# A nanobody against an ACT domain-containing protein

The target is an ACT domain-containing protein from Gammaproteobacteria: MKKQFILTLMGPESPGLIRLLAEKTHDRQGVWLKSKISHLEGQCAGIIKIEVEEGLAESLQTELTNITDLYAVISEVQPSSSVEVKTLQLIVEADDRPGFINDIYNILESYGASISNMECHSFAVTELGGSVLKADFDLIVPTDLDQESLVAELEALNAQVVANIPAEK

The starting nanobody, numbered sequentially rather than by an antibody scheme: QVQLQESGGGLVQAGGSLRLSCAASAALDDFFFMGWYRQAPGKERAAAAAALLFGFQKAADSVKGRFTISRDNAKNTVYLQMNSLKPEDTAVYYCAATVYENPGKDYWGQGTQVTVSS

Modelled complex:
């Protein structure tokens, strides 16, 4: 019998941390079904979905949560609907302003889109009137999403917004 | 290590046009931000125009509507189209860029002279 769980982790960036986590999982014939691990400014954070024999799950969880200098939490895998969806990359370039990211969220929500990953970069160009923003989204969307309408609505948020959905998703 | 090299400067009469080129040693998709700066005689270097990867761009008020940034990804080249040139546009023009891999580091070209005569 197999058991699945979520490991959520954070701590200082450390050489070999990811290998150590994988080795402890592998020592119990466990597998990583999905992982998202990020490093930013000397910190590491991540979410890993792990599957292992039910009889080994507690000992694996104990070992993963006792790693020095690592904060880790075990969570249950939540059941999910198998509704047909697709993934989509969206890139937005604009003048940065208060509330702009929230306005993007509201539009995305109205199209039934959810964000699986987001990276934002802001760059000050004070001689040109302030900061510019690039936001790169990985989205999970309904298969019938009207991409042209989404882009048009995003581009209407400011006087100058460029919204782009790259091909090949 | 990214290298940028400007070309296309020269002497032009007022009302004329020039197209500056900035050839990059790396793919343009590696750059978060690319811009054109200029330094007139006796003045500090200042931004003239800037662009992001997918076509968002801004220009300084003094050149708005006259200067436009474009790119050719196949040639790793960014252009500055300068129209309706005025004597006050006389300056050394520099290409500058910031890459995603080194967000705290700007790369600069060596500059190209633009001279606009009356």
């Amino acid at each position: 019998m197999k058991k699945q769980f979520i490991l959520t982790l954070m701590g200082p960036e450390s050489p070999g941390l990811i290998r150590l986590l994988a080795e402890k999982t592998h020592d119990r014939q466990g597998v990583w079904l999905k992982s998202k691990i990020s490093h930013l400014e000397g910190q590491c954070a991540g979410i890993i979905k792990i599957e292992v024999e039910e009889g080994l799950a507690e000992s694996l969880q104990t070992e993963l949560t006792n790693i020095t200098d690592l904060y880790a939490v075990i969570s249950e895998v939540q059941p999910s609907s198998s509704v047909e969806v697709k993934t989509l990359q969206l890139i937005v370039e604009a003048d940065d302003r208060p509330g702009f990211i929230n306005d993007i969220y509201n539009i995305l929500e109205s199209y039934g889109a959810s964000i699986s990953n987001m990276e934002c970069h802001s760059f000050a160009v004070t001689e040109l009137g302030g900061s510019v923003l690039k936001a790169d989204f990985d989205l999970i969307v309904p298969t019938d999403l009207d991409q042209e309408s989404l882009v048009a609505e995003l581009e209407a948020l400011n006087a100058q917004v460029v919204a782009n959905i790259p091909a090949e998703k | 290590q990214v290298q940028l090299q400007e070309s296309g400067g020269g002497l032009v009469q007022a009302g004329g046009s020039l197209r500056l080129s900035c050839a990059a040693s790396a793919a343009l998709d590696d750059f978060f931000f690319m811009g054109w700066y200029r330094q007139a005689p006796g003045k500090e270097r200042a931004a003239a125009a800037a662009a992001l990867l997918f076509g968002f761009q801004k220009a300084a008020d003094s050149v708005k509507g006259r200067f436009t940034i474009s790119r050719d990804n196949a040639k790793n080249t960014v252009y500055l189209q300068m129209n309706s040139l005025k004597p006050e546009d006389t300056a050394v023009y520099y290409c500058a860029a910031t890459v995603y891999e080194n967000p705290g580091k700007d790369y600069w070209g060596q500059g190209t002279q633009v001279t606009v005569s009356s």

Every structure and binding outcome described here is a computational prediction, and none comes from an assay.

## CDR2 and the strands around target Glu93

The nanobody mutant p.Leu52Lys is predicted to bind worse than the starting design, which remains the parent sequence. Leu52, in CDR2, rests against target Glu93 and Val132. Lysine cannot be placed with confidence, so its contacts are unknown. A nearby glutamate might seem inviting, but this spot probably favors a nonpolar side chain.

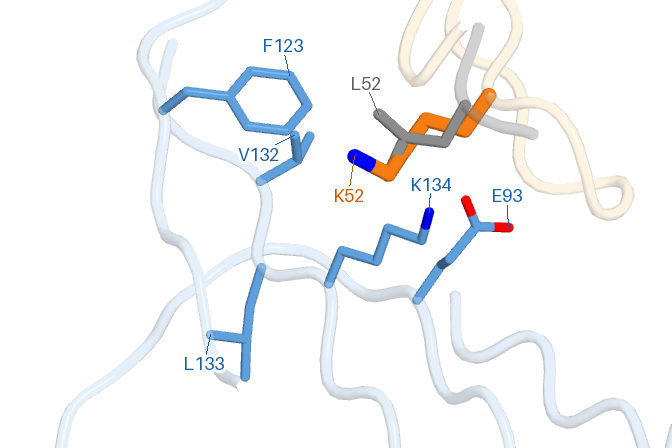
The p.Leu52Lys swap near target Glu93 and Val132, with the old side chain gray, the new one orange and target residues blue. Dashes in these pictures mark polar contacts in a single prediction; the text counts only contacts that most of the models share.

With p.Phe56Tyr, predicted affinity is about unchanged, and the parent sequence stays. The CDR2 ring of Phe56 lies against target Glu93, Ala94, Asp95, Val132, Gln160 and Val162, while a backbone hydrogen bond ties it to Glu93. Tyrosine preserves all this and adds a hydrogen bond to Asp95, without apparent benefit.

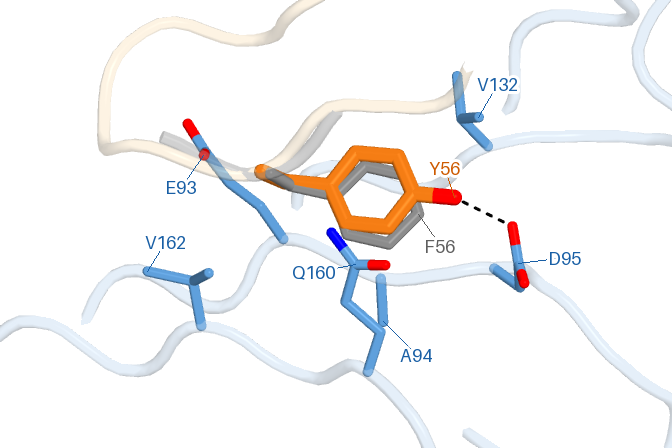
The p.Phe56Tyr swap among target Glu93, Asp95, Val132 and Val162.

The double mutant p.Phe54Leu + p.Thr98Val is expected to be a stronger binder and becomes the parent sequence. In CDR2, Leu54 retains the packing on target Ile91 and Glu93 and the backbone bond to Glu93, but exchanges Asn164 for Val162. In CDR3, Thr98 only grazed target Phe123, whereas the nonpolar Val98 packs against it. Binder Phe32 also gains target Ser122, and framework Ala46 reaches target Glu127. Both swaps put aliphatic groups beside nonpolar partners, but neither can be credited alone.

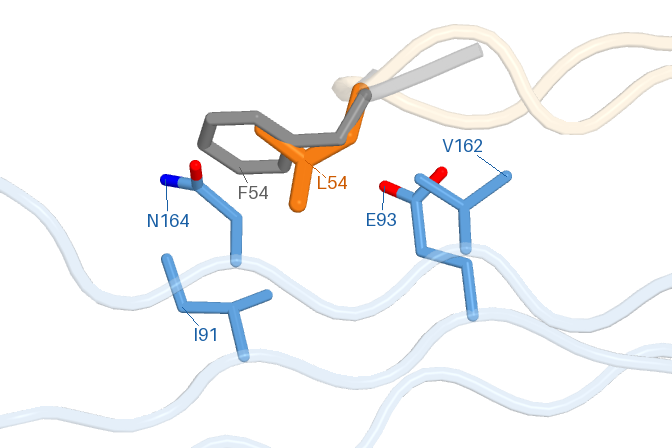
The p.Phe54Leu swap beside target Ile91, Glu93, Val162 and Asn164.

Predicted affinity is far lower for p.Phe56Arg, which is set aside. No reliable position emerges for the arginine. The site that held the phenyl ring includes target Ala94, Val132 and Val162, and a flexible, charged chain probably suits them poorly despite the acids nearby.

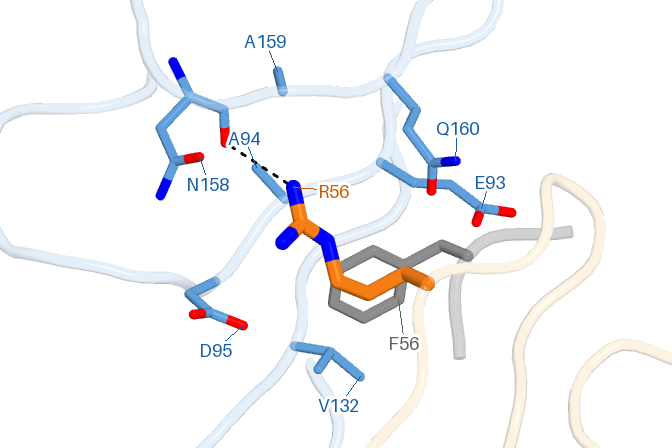
The p.Phe56Arg swap near target Glu93, Asp95, Val132 and Gln160.

The mutant p.Gln57Asn is a poorer predicted binder, so Gln57 stays. This CDR2 position makes a backbone hydrogen bond to target Gln160 with either side chain. The contacts do not explain why the shorter amide fares worse.

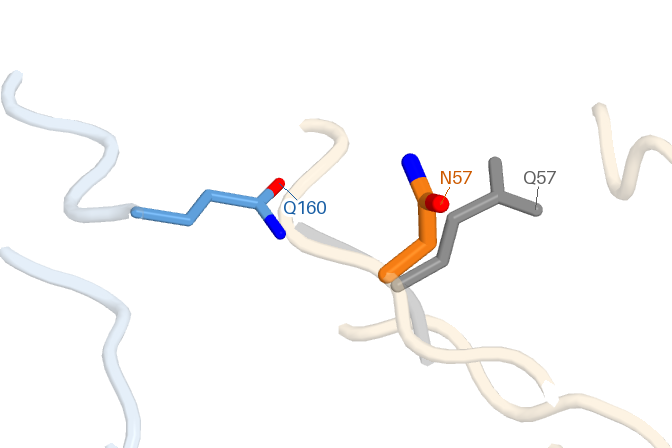
The p.Gln57Asn swap next to target Gln160.

For p.Leu54Ser, predicted binding is about the same, and the parent sequence keeps leucine. Serine gives up target Ile91 and Val162, but retains the packing and backbone bond at Glu93 and adds another hydrogen bond to it. The polar gain may offset the lost packing, or this side chain may simply matter little.

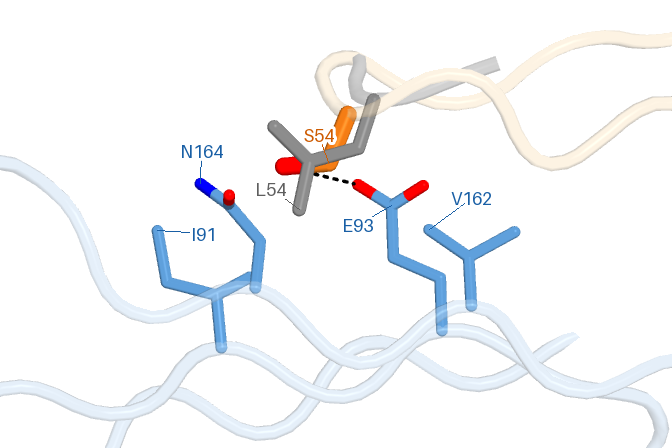
The p.Leu54Ser swap beside target Ile91, Glu93 and Val162.

## CDR1 and CDR2 around target Val132

The CDR1 mutant p.Phe33Met is predicted to bind better and is carried forward. Phe33 touched target Phe123, Val125 and Val132. Methionine holds Phe123 and Val125, while binder Phe32 and Lys58 now reach Val132 in its place. A slimmer, flexible hydrophobic chain may let its neighbors settle closer to the target.

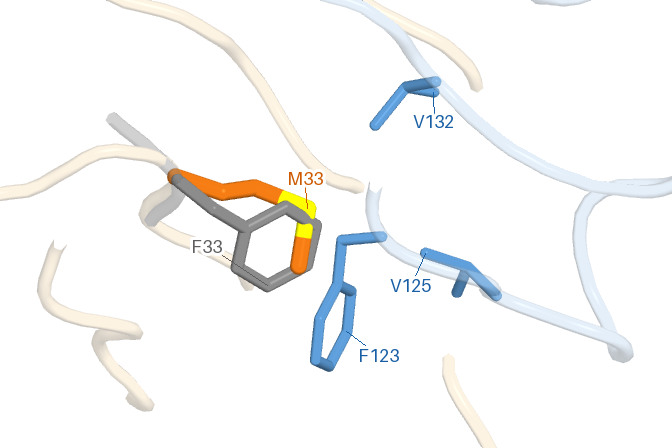
The p.Phe33Met swap against target Phe123, Val125 and Val132.

With p.Phe56Leu, the nanobody is expected to be a much weaker binder, and the swap is dropped. Leucine still touches target Glu93, Ala94, Gln160 and Val162, but loses Asp95, Val132 and the backbone bond to Glu93. Binder Phe32 also leaves Val132, and Lys58 stops packing on Asp95. Hydrophobicity alone seems insufficient without the ring's breadth.

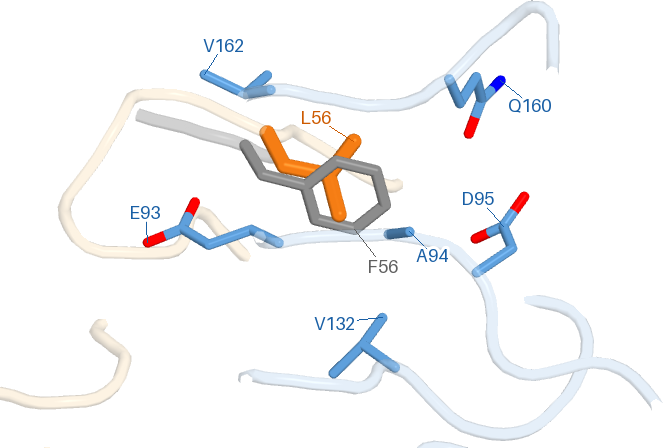
The p.Phe56Leu swap among target Glu93, Ala94, Asp95 and Val132.

On the current parent sequence, p.Phe56Tyr has lower predicted affinity and is not kept. Tyrosine matches the phenylalanine contacts and adds hydrogen bonding to target Asp95, including its backbone, while binder Lys58 loses its packing there. A swap that was neutral earlier can thus carry a cost once other positions change.

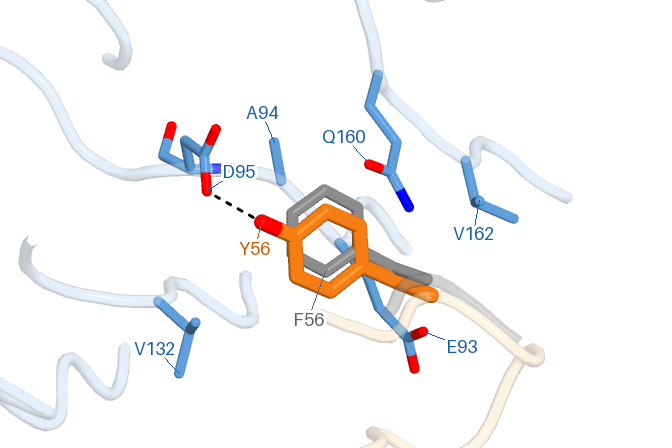
The p.Phe56Tyr swap near target Ala94, Asp95 and Gln160.

The CDR2 mutant p.Lys58Arg is predicted to bind worse, leaving the parent sequence as it is. Both residues form a salt bridge with target Asp95, pack on Leu128 and hydrogen-bond to the Leu128 backbone. Only lysine also packs on Asp95 and Val132. With the charge conserved, the likely difference is how well its narrower tip fits.

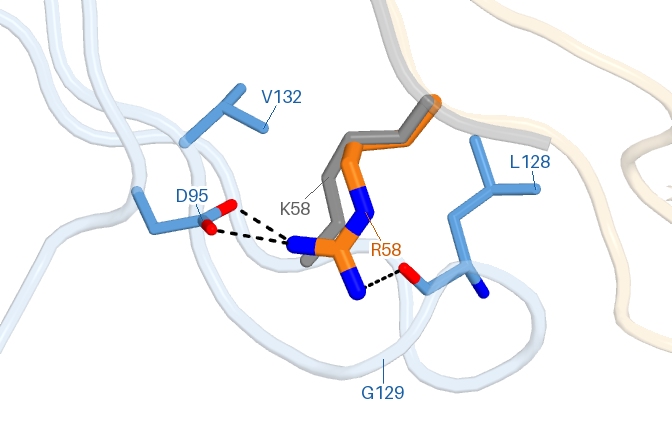
The p.Lys58Arg swap among target Asp95, Leu128, Gly129 and Val132.

## The CDR2 backbone along target Glu93

The combination p.Gly55Trp + p.Phe56Leu is a far poorer predicted binder and is discarded. Gly55 offered only a backbone bond to target Glu93. Tryptophan keeps it and spreads over Ile91, Glu93, Val162 and Asn164, while Leu56 again misses Asp95 and Val132. Binder Leu53 displaces Leu52 as a partner of Glu93 and Val132, and framework Ala47 loses target Leu128. Since p.Phe56Leu was already very damaging alone, we learn only that tryptophan does not rescue it.

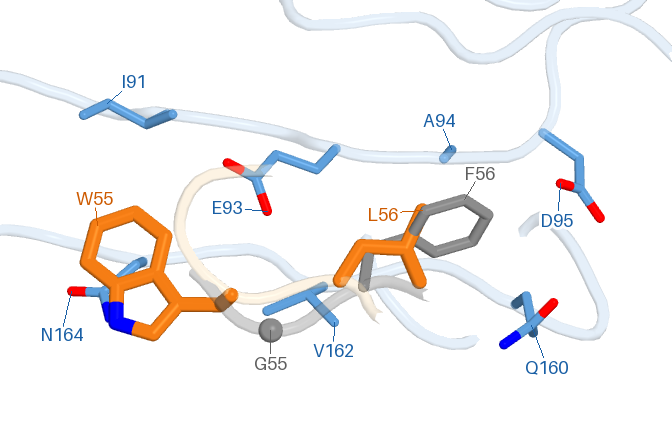
The p.Gly55Trp + p.Phe56Leu swaps near target Ile91, Glu93, Val162 and Asn164.

Predicted affinity is higher with p.Leu53Pro, which joins the parent sequence. Leu53 made a backbone hydrogen bond to target Glu93, whereas proline only brushes Glu93 and Lys134. Binder Phe32 also loses target Val132, so the contacts do not account for the gain. Proline restricts backbone rotation and may hold CDR2 in a shape suited to binding.

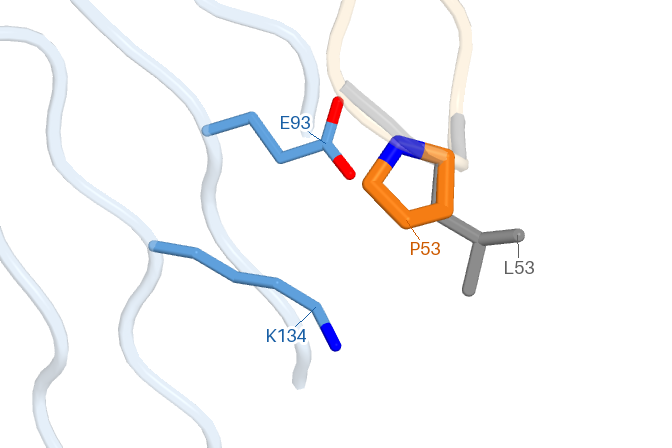
The p.Leu53Pro swap near target Glu93 and Lys134.

The mutant p.Leu52Gly + p.Gly55Ser is predicted to bind much worse and is not adopted. Gly52 lacks leucine's packing on target Glu93 and Val132, barely reaching Glu93. Ser55 loses the backbone bond to Glu93 and just skims Val162. Binder Phe56 loses its backbone bond too, and Met33 shifts from target Val125 to Val132. The loop seems to loosen, though either swap could be responsible.

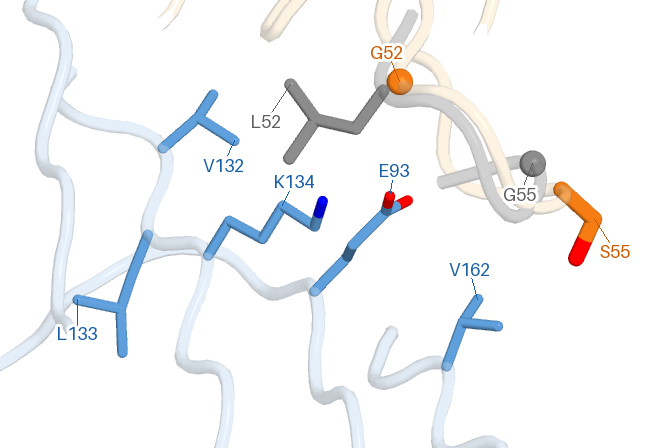
The p.Leu52Gly + p.Gly55Ser swaps near target Glu93, Val132 and Val162.

For p.Phe56Thr, predicted affinity is far lower, so phenylalanine remains. Threonine packs on and hydrogen-bonds to target Glu93 but reaches none of the ring's other partners. Binder Gly55 and Gln57 lose their backbone bonds to Glu93 and Gln160, respectively, and Lys58 no longer packs on Asp95. This suggests that the ring also positions the loop around it.

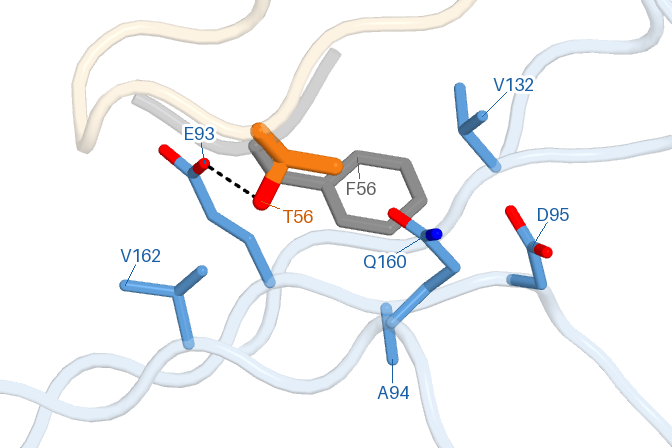
The p.Phe56Thr swap among target Glu93, Asp95, Val132 and Gln160.

## From target His121 and Phe123 across to Asp95

The CDR1 mutant p.Phe32Met is expected to be a weaker binder and is passed over. Phe32 covers target His121, Ser122, Phe123 and Lys134, while methionine reaches only His121 and Phe123. Binder Leu52 picks up Phe123 as Val98 loses it, and Lys58 gains a hydrogen bond to the target Gly129 backbone. Those additions apparently cannot replace the ring's coverage.

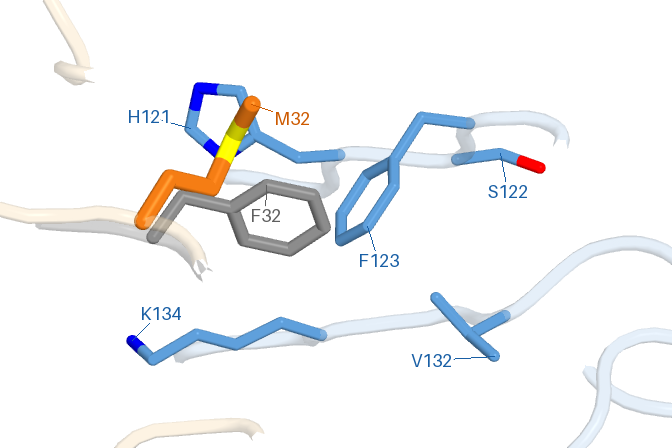
The p.Phe32Met swap against target His121, Ser122, Phe123 and Lys134.

Introducing p.Leu52Phe gives a much poorer predicted binder, and Leu52 is retained. Phenylalanine touches the same target residues, Glu93 and Val132, and binder Lys58 gains the Gly129 backbone bond. However, binder Gly55 loses its backbone bond to Glu93. The larger ring may push the loop out of alignment.

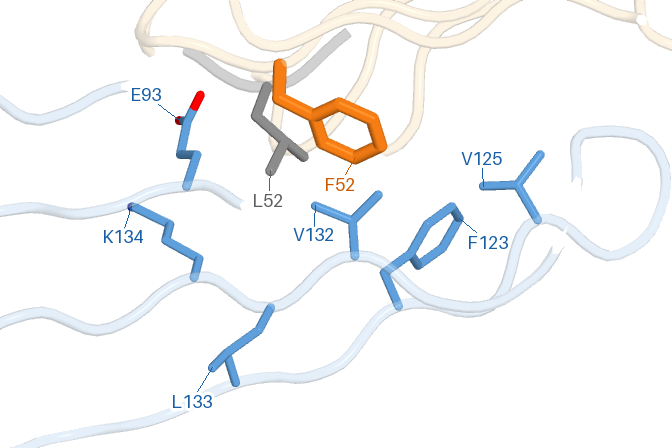
The p.Leu52Phe swap near target Glu93, Phe123 and Val132.

With Pro53 now present, p.Phe56Tyr is again predicted to bind worse, and the parent sequence stands. The ring's contacts survive, and tyrosine adds hydrogen bonding to target Asp95 and its backbone. Burying a hydroxyl means stripping away its water, a cost that may equal or exceed what these bonds return.

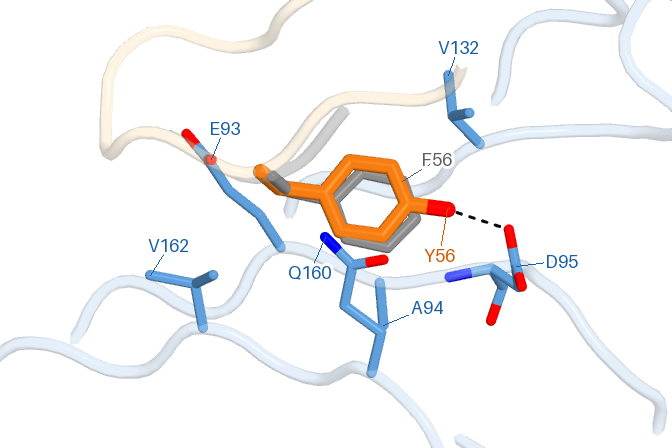
The p.Phe56Tyr swap beside target Glu93, Asp95 and Val162.

Predicted affinity is lower for p.Phe32Ile, which is not carried forward. Isoleucine keeps target His121, Phe123 and Lys134 but loses Ser122. Binder Met33 leaves target Val125, and in CDR3, Tyr100 stops packing on His121 as Pro103 begins to. As with methionine, a nonaromatic chain seems to fit this surface less well.

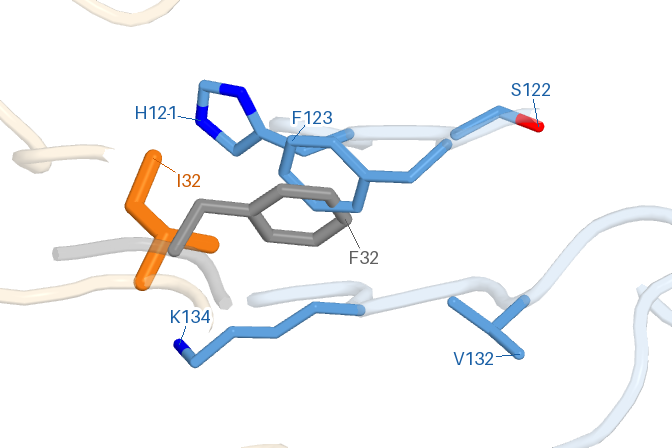
The p.Phe32Ile swap against target His121, Ser122, Phe123 and Lys134.

## The whole interface

The best design carries p.Phe33Met + p.Leu53Pro + p.Phe54Leu + p.Thr98Val. It is predicted to bind far better than the starting nanobody, with moderate confidence in the modelled interface.

Its sequence is: QVQLQESGGGLVQAGGSLRLSCAASAALDDFFMMGWYRQAPGKERAAAAAALPLGFQKAADSVKGRFTISRDNAKNTVYLQMNSLKPEDTAVYYCAAVVYENPGKDYWGQGTQVTVSS

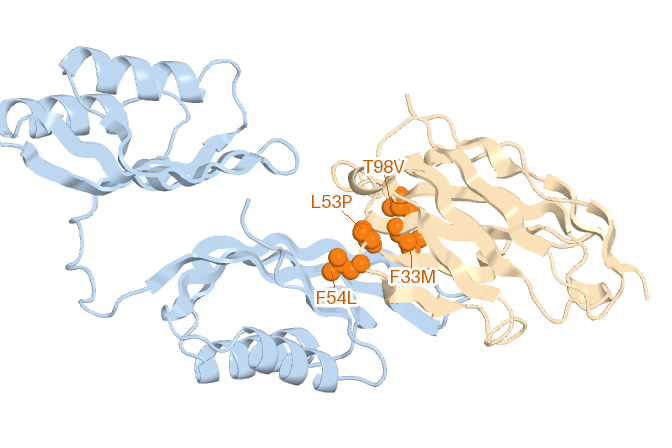
The final complex, with the target pale blue, the binder pale orange and side chains that differ from the start as orange spheres.

The predictions favor a CDR2 whose backbone at positions 54 to 56 hydrogen-bonds to target Glu93, anchored by Phe56 against Ala94, Val132 and Val162. Smaller or charged replacements for that ring are strongly disfavored, and tyrosine is at best neutral. Binder position 52 favors a medium-sized aliphatic chain, 53 favors proline, and 54 accepts leucine or serine. Gln57 is preferred to asparagine, and Lys58 to arginine for the salt bridge with target Asp95. Gly55 is prudent to keep, although it was never changed alone.

Around target His121 and Phe123, the predictions favor an aromatic ring at binder position 32 and a flexible hydrophobic chain at 33. Val98 adds packing on Phe123, though its separate contribution is unknown. Tyr100 against target His121 and Lys134, and Ala47 against target Glu127 and Leu128, complete the interface but were not varied. Above all, the predictions argue against changing the size of binder residue 52, adding a positive charge at 52 or 56, or giving up the ring at 56 for a hydrogen bond.